# Minibinder substitutions against a DUF192 domain-containing protein

The target is a DUF192 domain-containing protein from a Planctomycetota bacterium.

Target sequence: MRRSYRVVLVALMTGWNLMQAGCGPTAPNPLDELGTVDLTIKDRAFRLWIADDYQERLRGLMFVTAEQMAPLPDGTERGMIFVFDHEQQMSFWMKNTIIPLDIAYLDSDGVVLSMYTMIPLDTRVDQYPSREPARFAIEVNAQVFSDIGLNEGDRIEIPSSLLKP

Starting binder: PPFPFPLDKLSPEEKERFRKEGKLPEEFLEDLPKPGEGFSEKDYYKEKDEDYRKIFKKKNLFESDEAIKEYFEERMKLN

Predicted starting complex, target first:
Amino acid sequence: MRRSYRVVLVALMTGWNLMQAGCGPTAPNPLDELGTVDLTIKDRAFRLWIADDYQERLRGLMFVTAEQMAPLPDGTERGMIFVFDHEQQMSFWMKNTIIPLDIAYLDSDGVVLSMYTMIPLDTRVDQYPSREPARFAIEVNAQVFSDIGLNEGDRIEIPSSLLKP
Amino acid sequence: PPFPFPLDKLSPEEKERFRKEGKLPEEFLEDLPKPGEGFSEKDYYKEKDEDYRKIFKKKNLFESDEAIKEYFEERMKLN
């Protein structure tokens, strides 16, 4: 049976461990442990971190800063691709996510199903639903998808390495 | 990031609780990222104020300029 989380327990956990173990199990988002994939979307280059297991997806871009998400010197955009093993109805939230993001939800063929710009720290759980079953989601800096003219119904070519069941 | 529970299995009360508390059950918390040493949400949003306001207005994310102001006041806890 799953336990309900309590505010008192969270305060106790943060109080004693953080004072002593400054870099231990409470380390920042471990983006450098993730693989990346290069994609071209429209005429823009992207280098996306890959979140392809439950814990990587759960962490997402939590506490990633605008500086960490800045384009590379050659203009290559950064972001994250969330990879699932099958199409499923889903919703994203912006818990602990301190930068504004664009999201595109994709089906198994890489077709854009829905898109949103998401408000930092928005913990409403039902504001950014895929609307249709999605297998991938791509998060990038806000405005990037609209700036490149990405629309629902467009197809993004997904590297075959991400298509495994 | 993806919200880890099926929305169709949550009551309106459970959705509101997640919205208000912004927290997951205890068994998921130990692996979540935490702010880097020295991070202050207030100071970060002070620094990003102009850039984020431009995005919020351009993308029409709020109903009004007043709603945007309230958003920043809450994030910076200004009164």
């Amino acid at each position: 049976m799953r336990r309900s989380y309590r505010v008192v327990l969270v305060a106790l956990m943060t109080g004693w461990n953080l004072m002593q173990a400054g870099c231990g199990p409470t380390a920042p988002n471990p983006l450098d442990e993730l693989g990346t994939v290069d994609l071209t979307i429209k005429d823009r280059a992207f280098r996306l971190w890959i979140a392809d297991d439950y814990q990587e997806r759960l962490r997402g871009l939590m506490f990633v800063t605008a500086e960490q998400m800045a384009p590379l010197p050659d203009g290559t955009e950064r972001g994250m691709i969330f990879v699932f093993d099958h199409e499923q109805q889903m919703s994203f939230w912006m818990k602990n996510t301190i930068i504004p993001l664009d999201i595109a939800y994709l089906d198994s063929d890489g077709v854009v199903l829905s898109m949103y710009t998401m408000i930092p720290l928005d913990t409403r759980v039902d504001q950014y639903p895929s609307r249709e079953p999605a297998r991938f989601a791509i998060e990038v800096n806000a405005q990037v998808f609209s700036d490149i003219g990405l629309n629902e119904g467009d197809r993004i070519e997904i590297p075959s390495s991400l298509l495994k069941p | 990031p993806p919200f880890p529970f099926p929305l169709d299995k949550l009551s309106p009360e459970e959705k509101e609780r997640f919205r208000k508390e912004g927290k997951l059950p205890e068994e998921f918390l130990e692996d979540l990222p935490k702010p880097g040493e020295g991070f202050s949400e207030k100071d970060y949003y002070k620094e990003k104020d102009e850039d984020y306001r431009k995005i919020f207005k351009k993308k029409n994310l709020f109903e009004s300029d007043e709603a945007i102001k309230e958003y920043f006041e809450e994030r910076m806890k200004l009164n």

All structures and outcomes here are computed, and none has been confirmed by experiment.

Round 1. Binder K48, in helix 3, forms a salt bridge with target E67. What change in affinity follows from K48L? Prediction: Affinity falls sharply. L48 finds no lasting contact, the binder shifts, and the distant salt bridge from binder K15 to target D126 disappears. The charge pair probably helps hold the binder in position, which leucine cannot do. The starting design remains the parent.

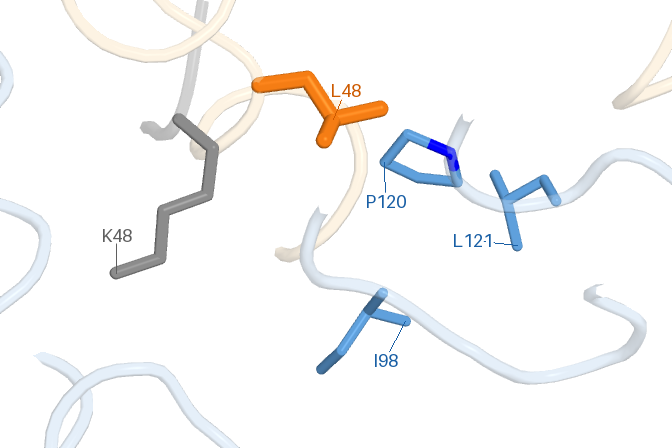
K48L near target I98, P120 and L121, with the parent overlaid on the new pose (old side chain gray, new one orange, target residues blue). Only one of the repeated predictions is pictured each time, with dashes for its possible hydrogen bonds; only those that persist from model to model count as bonds in the text.

Round 2. Binder R19, in helix 1, rests against target T123 and R124 and hydrogen-bonds to T123 through its backbone, while K48 pairs with target E67. How do R19Y and K48E together change affinity? Prediction: They probably lower it greatly. No reliable binding arrangement emerges. Glutamate may repel target E67, but the two substitutions cannot be judged separately here.

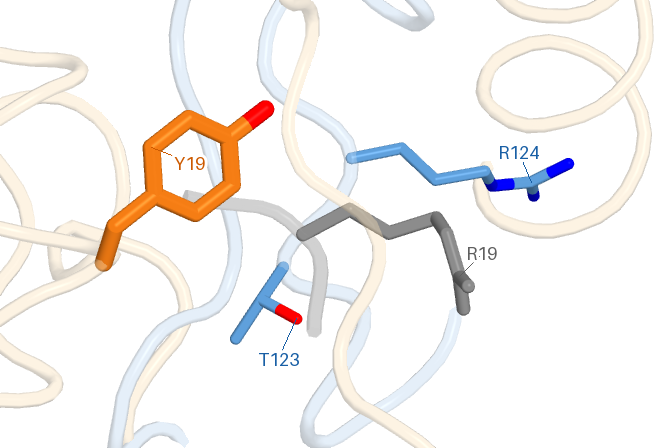
R19Y beside target T123 and R124, with the variant overlaid on the parent's pose.

Round 3. Binder Y52, in helix 3, touches target P100 and hydrogen-bonds to the I98 backbone. Binder Y71, in helix 4, touches target I119 and hydrogen-bonds to the P120 backbone. Could you say whether Y52T with Y71M favors binding? Prediction: No, the pair is strongly unfavorable. T52 touches target P120 and M71 still meets I119, but both hydrogen bonds vanish. Removing two rings may leave this nonpolar surface poorly covered, though either substitution could dominate.

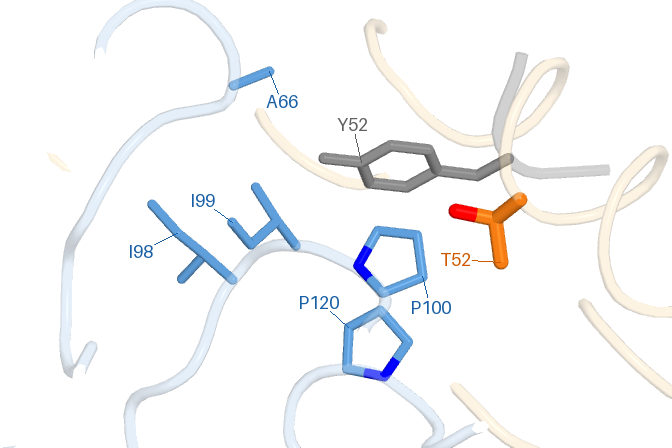
Y52T with target A66, I98, I99, P100 and P120.

Round 4. What does Y71F alone do to affinity, given the binder tyrosine's contact with target I119 and hydrogen bond to the P120 backbone? Prediction: It raises it. F71 lies against target I119 and D122, neighboring binder F72 reaches target P120, and binder D31 gains a hydrogen bond to target Q55. The ring seems to matter more than the hydroxyl, whose removal may let helix 4 settle more snugly. This variant becomes the parent.

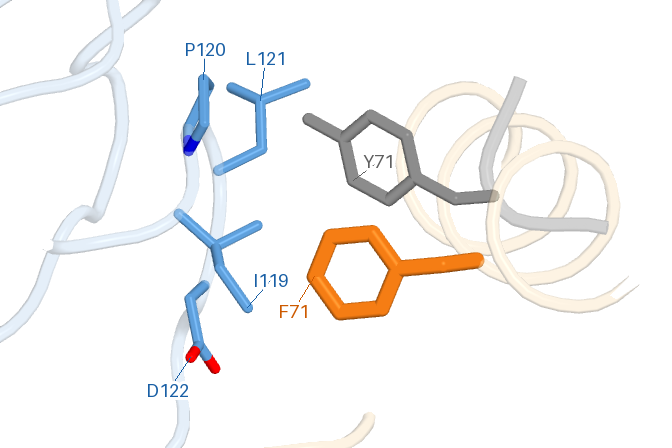
Y71F with target I119, P120, L121 and D122.

Round 5. Binder P2, in the N-terminal loop, nestles among target R57, F82, F84 and F92. What change in affinity follows from P2F? Prediction: Affinity holds about steady. F2 trades target F82 for M90, keeps the other partners and adds a backbone hydrogen bond with R57. This largely aromatic pocket apparently accepts either nonpolar ring. The parent keeps its proline.

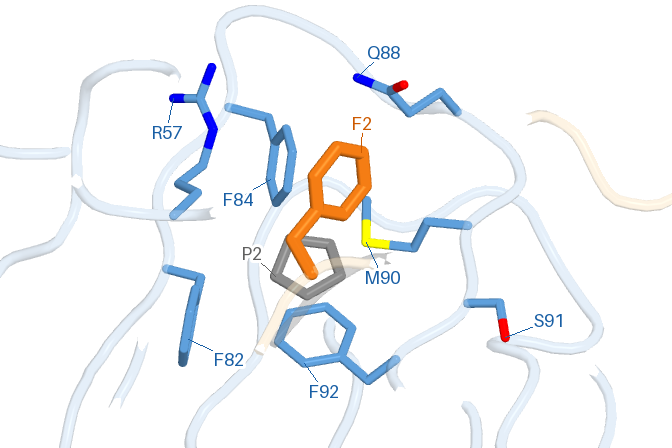
P2F with target R57, F82, F84, M90 and F92.

Round 6. Binder P2 occupies that same pocket, and F56, in helix 3, leans on target P120. How do P2A and F56I change affinity? Prediction: They probably lower it severely, and no trustworthy pose is found. Both remove a ring from a nonpolar contact, so poorer packing is plausible at either site.

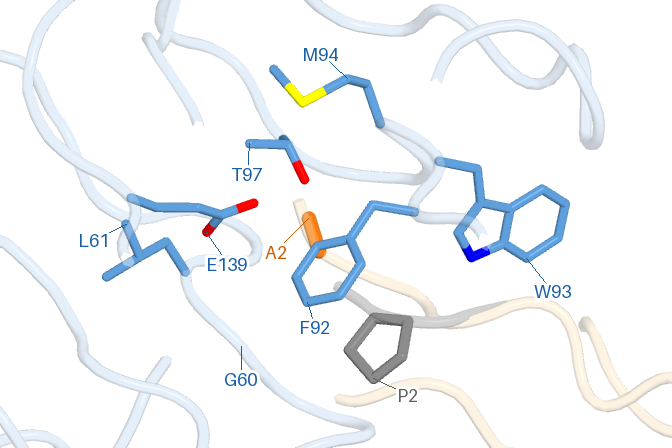
P2A near target F92, W93, M94 and E139, with the variant overlaid on the parent's pose.

Round 7. Binder R19 lies against target R124, its backbone bonded to T123. Is R19Y by itself favorable for binding? Prediction: No, it is unfavorable. Y19 has no persistent partner, and binder L7 loses target S91, V125 and D126. Arginine's long, flexible side chain may suit this polar loop in a way that a rigid ring does not.

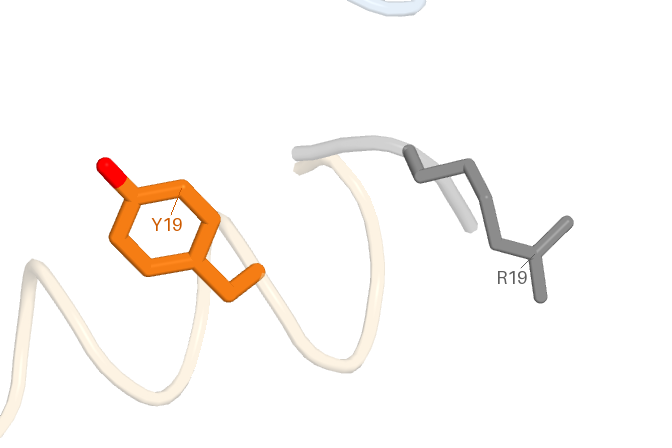
R19Y, with the parent overlaid on the new pose and no target residue near enough to draw.

Round 8. In helix 3, binder Y44 touches target T65 and I98 and hydrogen-bonds to the A66 backbone. Binder K59 touches target T117 and Q143 and hydrogen-bonds to S146. What do Y44V and K59H do to affinity? Prediction: They lower it substantially. V44 retains only target I98, and H59 only Q143. The shorter side chains probably cannot reach the old hydrogen-bond partners, although their shares of the loss are unknown.

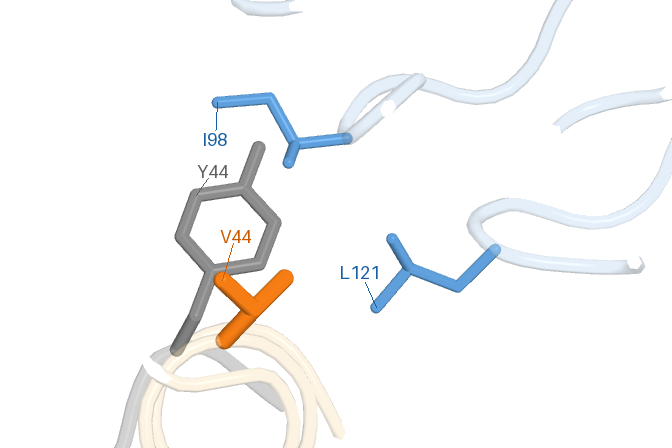
Y44V near target I98 and L121, with the parent overlaid on the new pose.

Round 9. Binder D31, in helix 2, touches and hydrogen-bonds to target Q55. What change in affinity follows from D31L? Prediction: Affinity drops steeply. L31 meets target L58 instead, and binder L7 loses its hold on target S91, V125 and D126. The new nonpolar contact seems a poor replacement for a polar link that may help orient the binder.

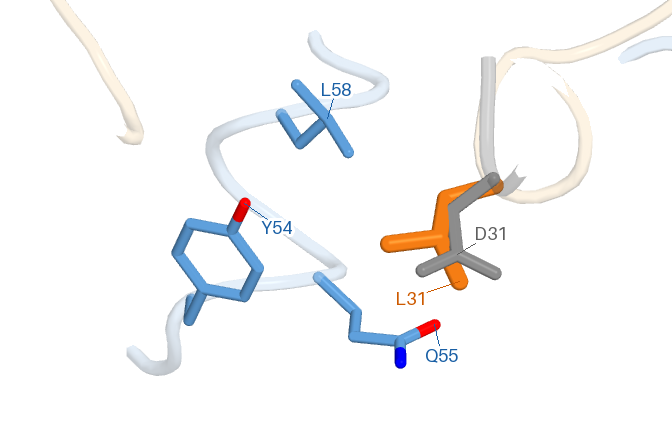
D31L with target Y54, Q55 and L58.

Round 10. Binder P1 sits against target M62 and W93 and shares a backbone hydrogen bond with W93. How does P1G change affinity? Prediction: It probably lowers it a great deal. G1 keeps that bond and adds one to target E139, but the packing is gone. Backbone bonds evidently do not make up for proline's nonpolar ring, and glycine may also loosen the terminus.

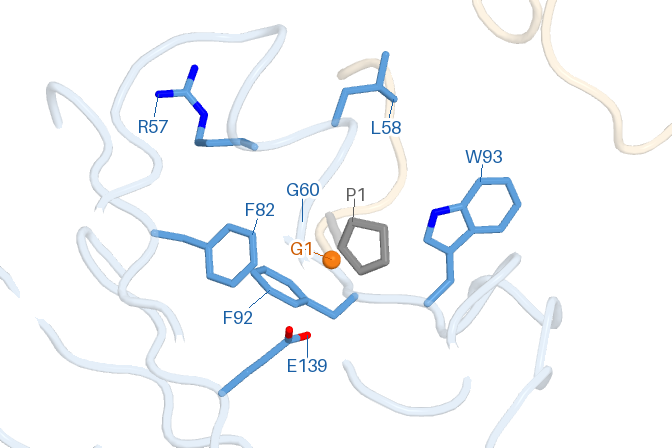
P1G with target R57, L58, F92, W93 and E139.

Round 11. Binder Y52 now contacts just target P100. Could you say whether Y52E favors binding? Prediction: No, it is highly unfavorable. E52 makes no stable contact, and binder Y44 and Y45 lose their hydrogen bonds to the target's A66 and I98 backbones as Y44 moves to I98 and P120. A charge probably suits this nonpolar patch poorly, and the ring may also support its neighbors.

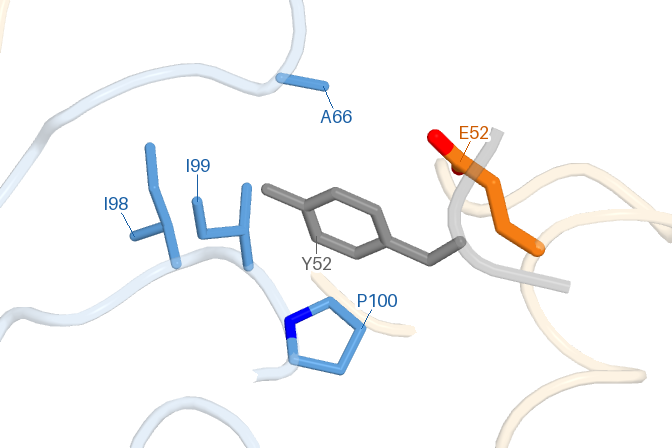
Y52E with target A66, I98, I99 and P100.

Round 12. Binder R19 engages target T123 and R124, while P33, in the loop after helix 2, touches target N29, R59 and M62. What do R19L and P33H do to affinity? Prediction: They lower it drastically. With no dependable pose, contacts cannot explain the result. Losing arginine, losing proline's backbone constraint, or both could be responsible.

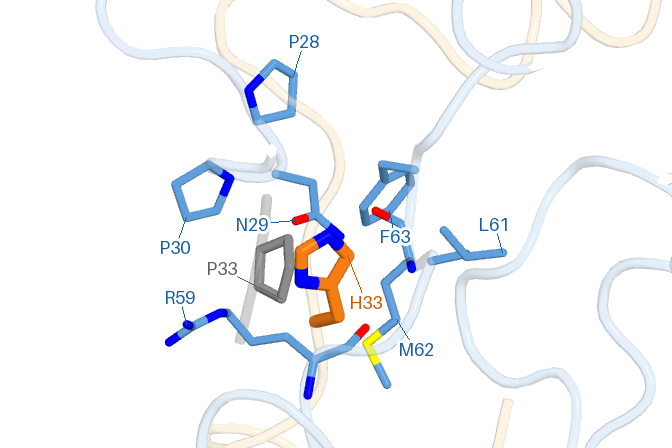
P33H near target P28, N29, R59 and M62, with the variant overlaid on the parent's pose.

Round 13. Binder G36, in a loop, only grazes target P28, and R75, in helix 4, rests on target L121. What change in affinity follows from G36P with R75K? Prediction: Affinity rises. P36 likewise just brushes target P28, while K75 keeps L121 and adds a hydrogen bond to T123. That bond may help, and proline may stiffen the loop, but neither substitution is tested alone. Both join Y71F in the new parent.

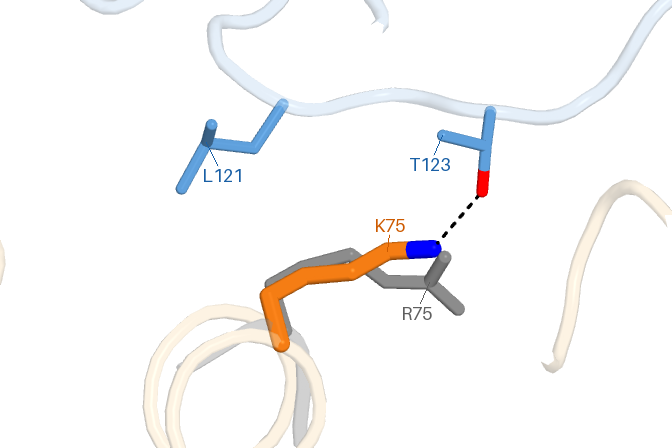
R75K with target L121 and T123.

Round 14. Binder R19 still touches target R124 and bonds to T123 through its backbone. How does R19W change affinity? Prediction: It probably lowers it markedly. W19 settles on no target residue, and binder K15 loses its salt bridge to target D126. As with tyrosine, a bulky ring seems to unseat this stretch of helix 1.

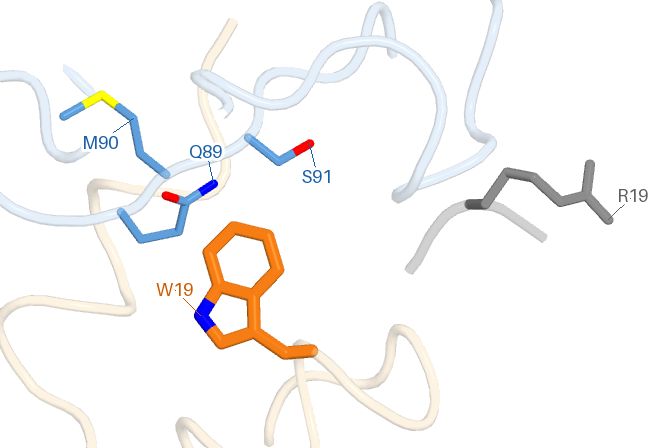
R19W near target Q89, M90 and S91, with the parent overlaid on the new pose.

Round 15. Binder F18, in helix 1, touches target W93 and V125, its backbone bonded to T123. Binder L29, in helix 2, has no regular partner. Is F18I with L29E favorable for binding? Prediction: It is about neutral. I18 keeps only target W93, while E29 forms a salt bridge with target K95. A loss and a gain may cancel, or both may matter little. The parent is unchanged.

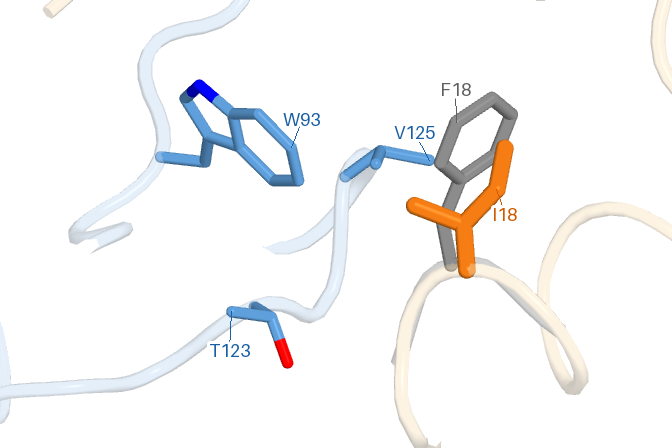
F18I with target W93, T123 and V125.

Round 16. What does P2D do to affinity, given binder P2's seat among target R57, F82, F84 and F92? Prediction: It lowers it heavily. D2 holds no contact, and binder K15 loses target V125 and D126. Even with target R57 nearby, burying a carboxylate among phenylalanines is probably too costly.

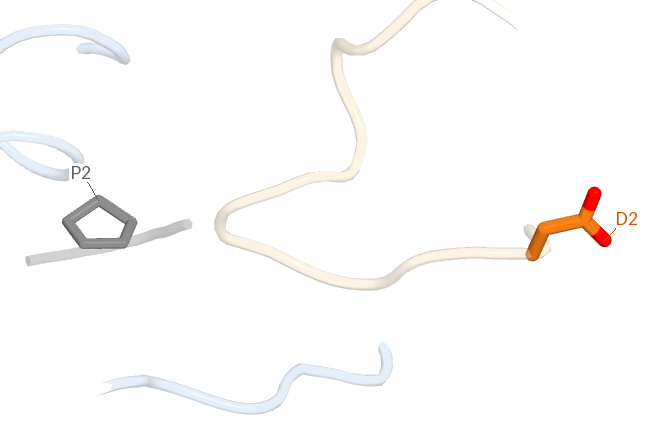
P2D, with the parent overlaid on the new pose and no target residue near enough to draw.

Round 17. Starting again from binder R19's contacts with target T123 and R124, what change in affinity follows from R19T? Prediction: Affinity falls. T19 keeps both contacts and even hydrogen-bonds to the target V125 backbone, so its own contacts do not explain the decline. However, binder K15 loses its bridge to target D126, and binder F18 loses target W93 and T123. Arginine may help position these neighbors.

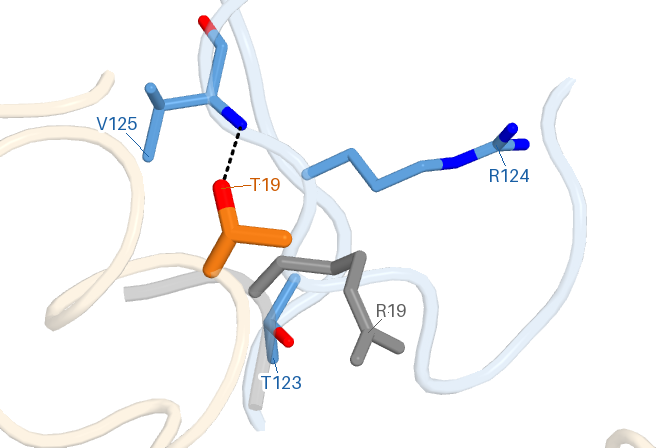
R19T with target T123, R124 and V125.

Round 18. In helix 2, binder F28 touches target L58 and D31 hydrogen-bonds to target Q55. How do F28Y and D31L change affinity? Prediction: They probably lower it considerably. Y28 touches target Y54 and L58, and L31 touches Q55 and L58, but the hydrogen bond is lost. D31L alone was very costly on an earlier parent and may explain this result, leaving the effect of F28Y unclear.

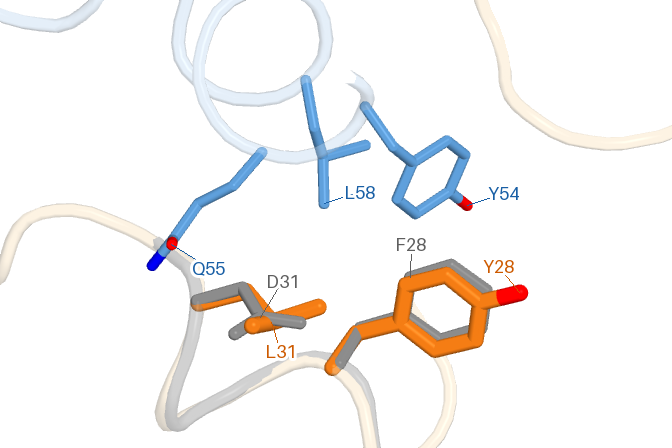
F28Y and D31L with target Y54, Q55 and L58.

The best design comes from round 13 and carries G36P, Y71F and R75K. It is predicted to bind far better than the starting design, with a confidently modelled interface.

Final binder: PPFPFPLDKLSPEEKERFRKEGKLPEEFLEDLPKPPEGFSEKDYYKEKDEDYRKIFKKKNLFESDEAIKEFFEEKMKLN

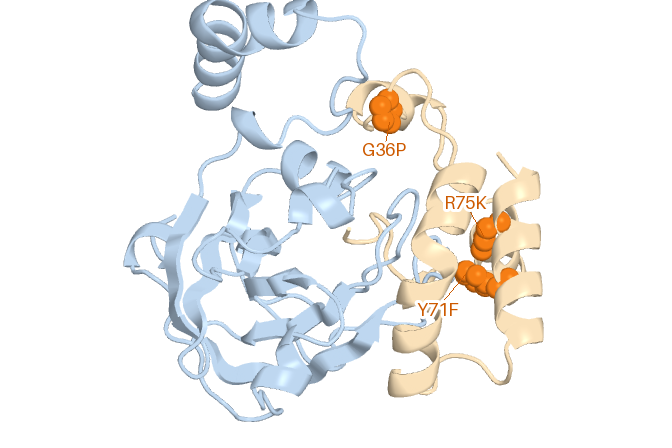
The final complex, with the target pale blue, the binder pale orange and side chains that differ from the start as orange spheres.

What does this target want from a binder? The predictions favor nonpolar rings on two surfaces. On one, binder P1 covers target M62 and W93, while proline or phenylalanine at position 2 fills the pocket around target F84 and F92. On the other, binder Y52 covers target P100, and position 71 meets target I119, preferring phenylalanine to tyrosine. Binder Y44, Y45 and F56 extend this surface over target I98 and P120, though none is tested alone.

Around those rings, the predictions favor specific polar partners: binder K48 for target E67, binder D31 for target Q55, and arginine at binder position 19 beside target T123 and R124. Binder P36 and K75 are favored as a pair. The modelled results argue against glycine at binder position 1, acidic residues at 2 or 52, leucine at 31 or 48, and tyrosine, tryptophan or threonine at 19.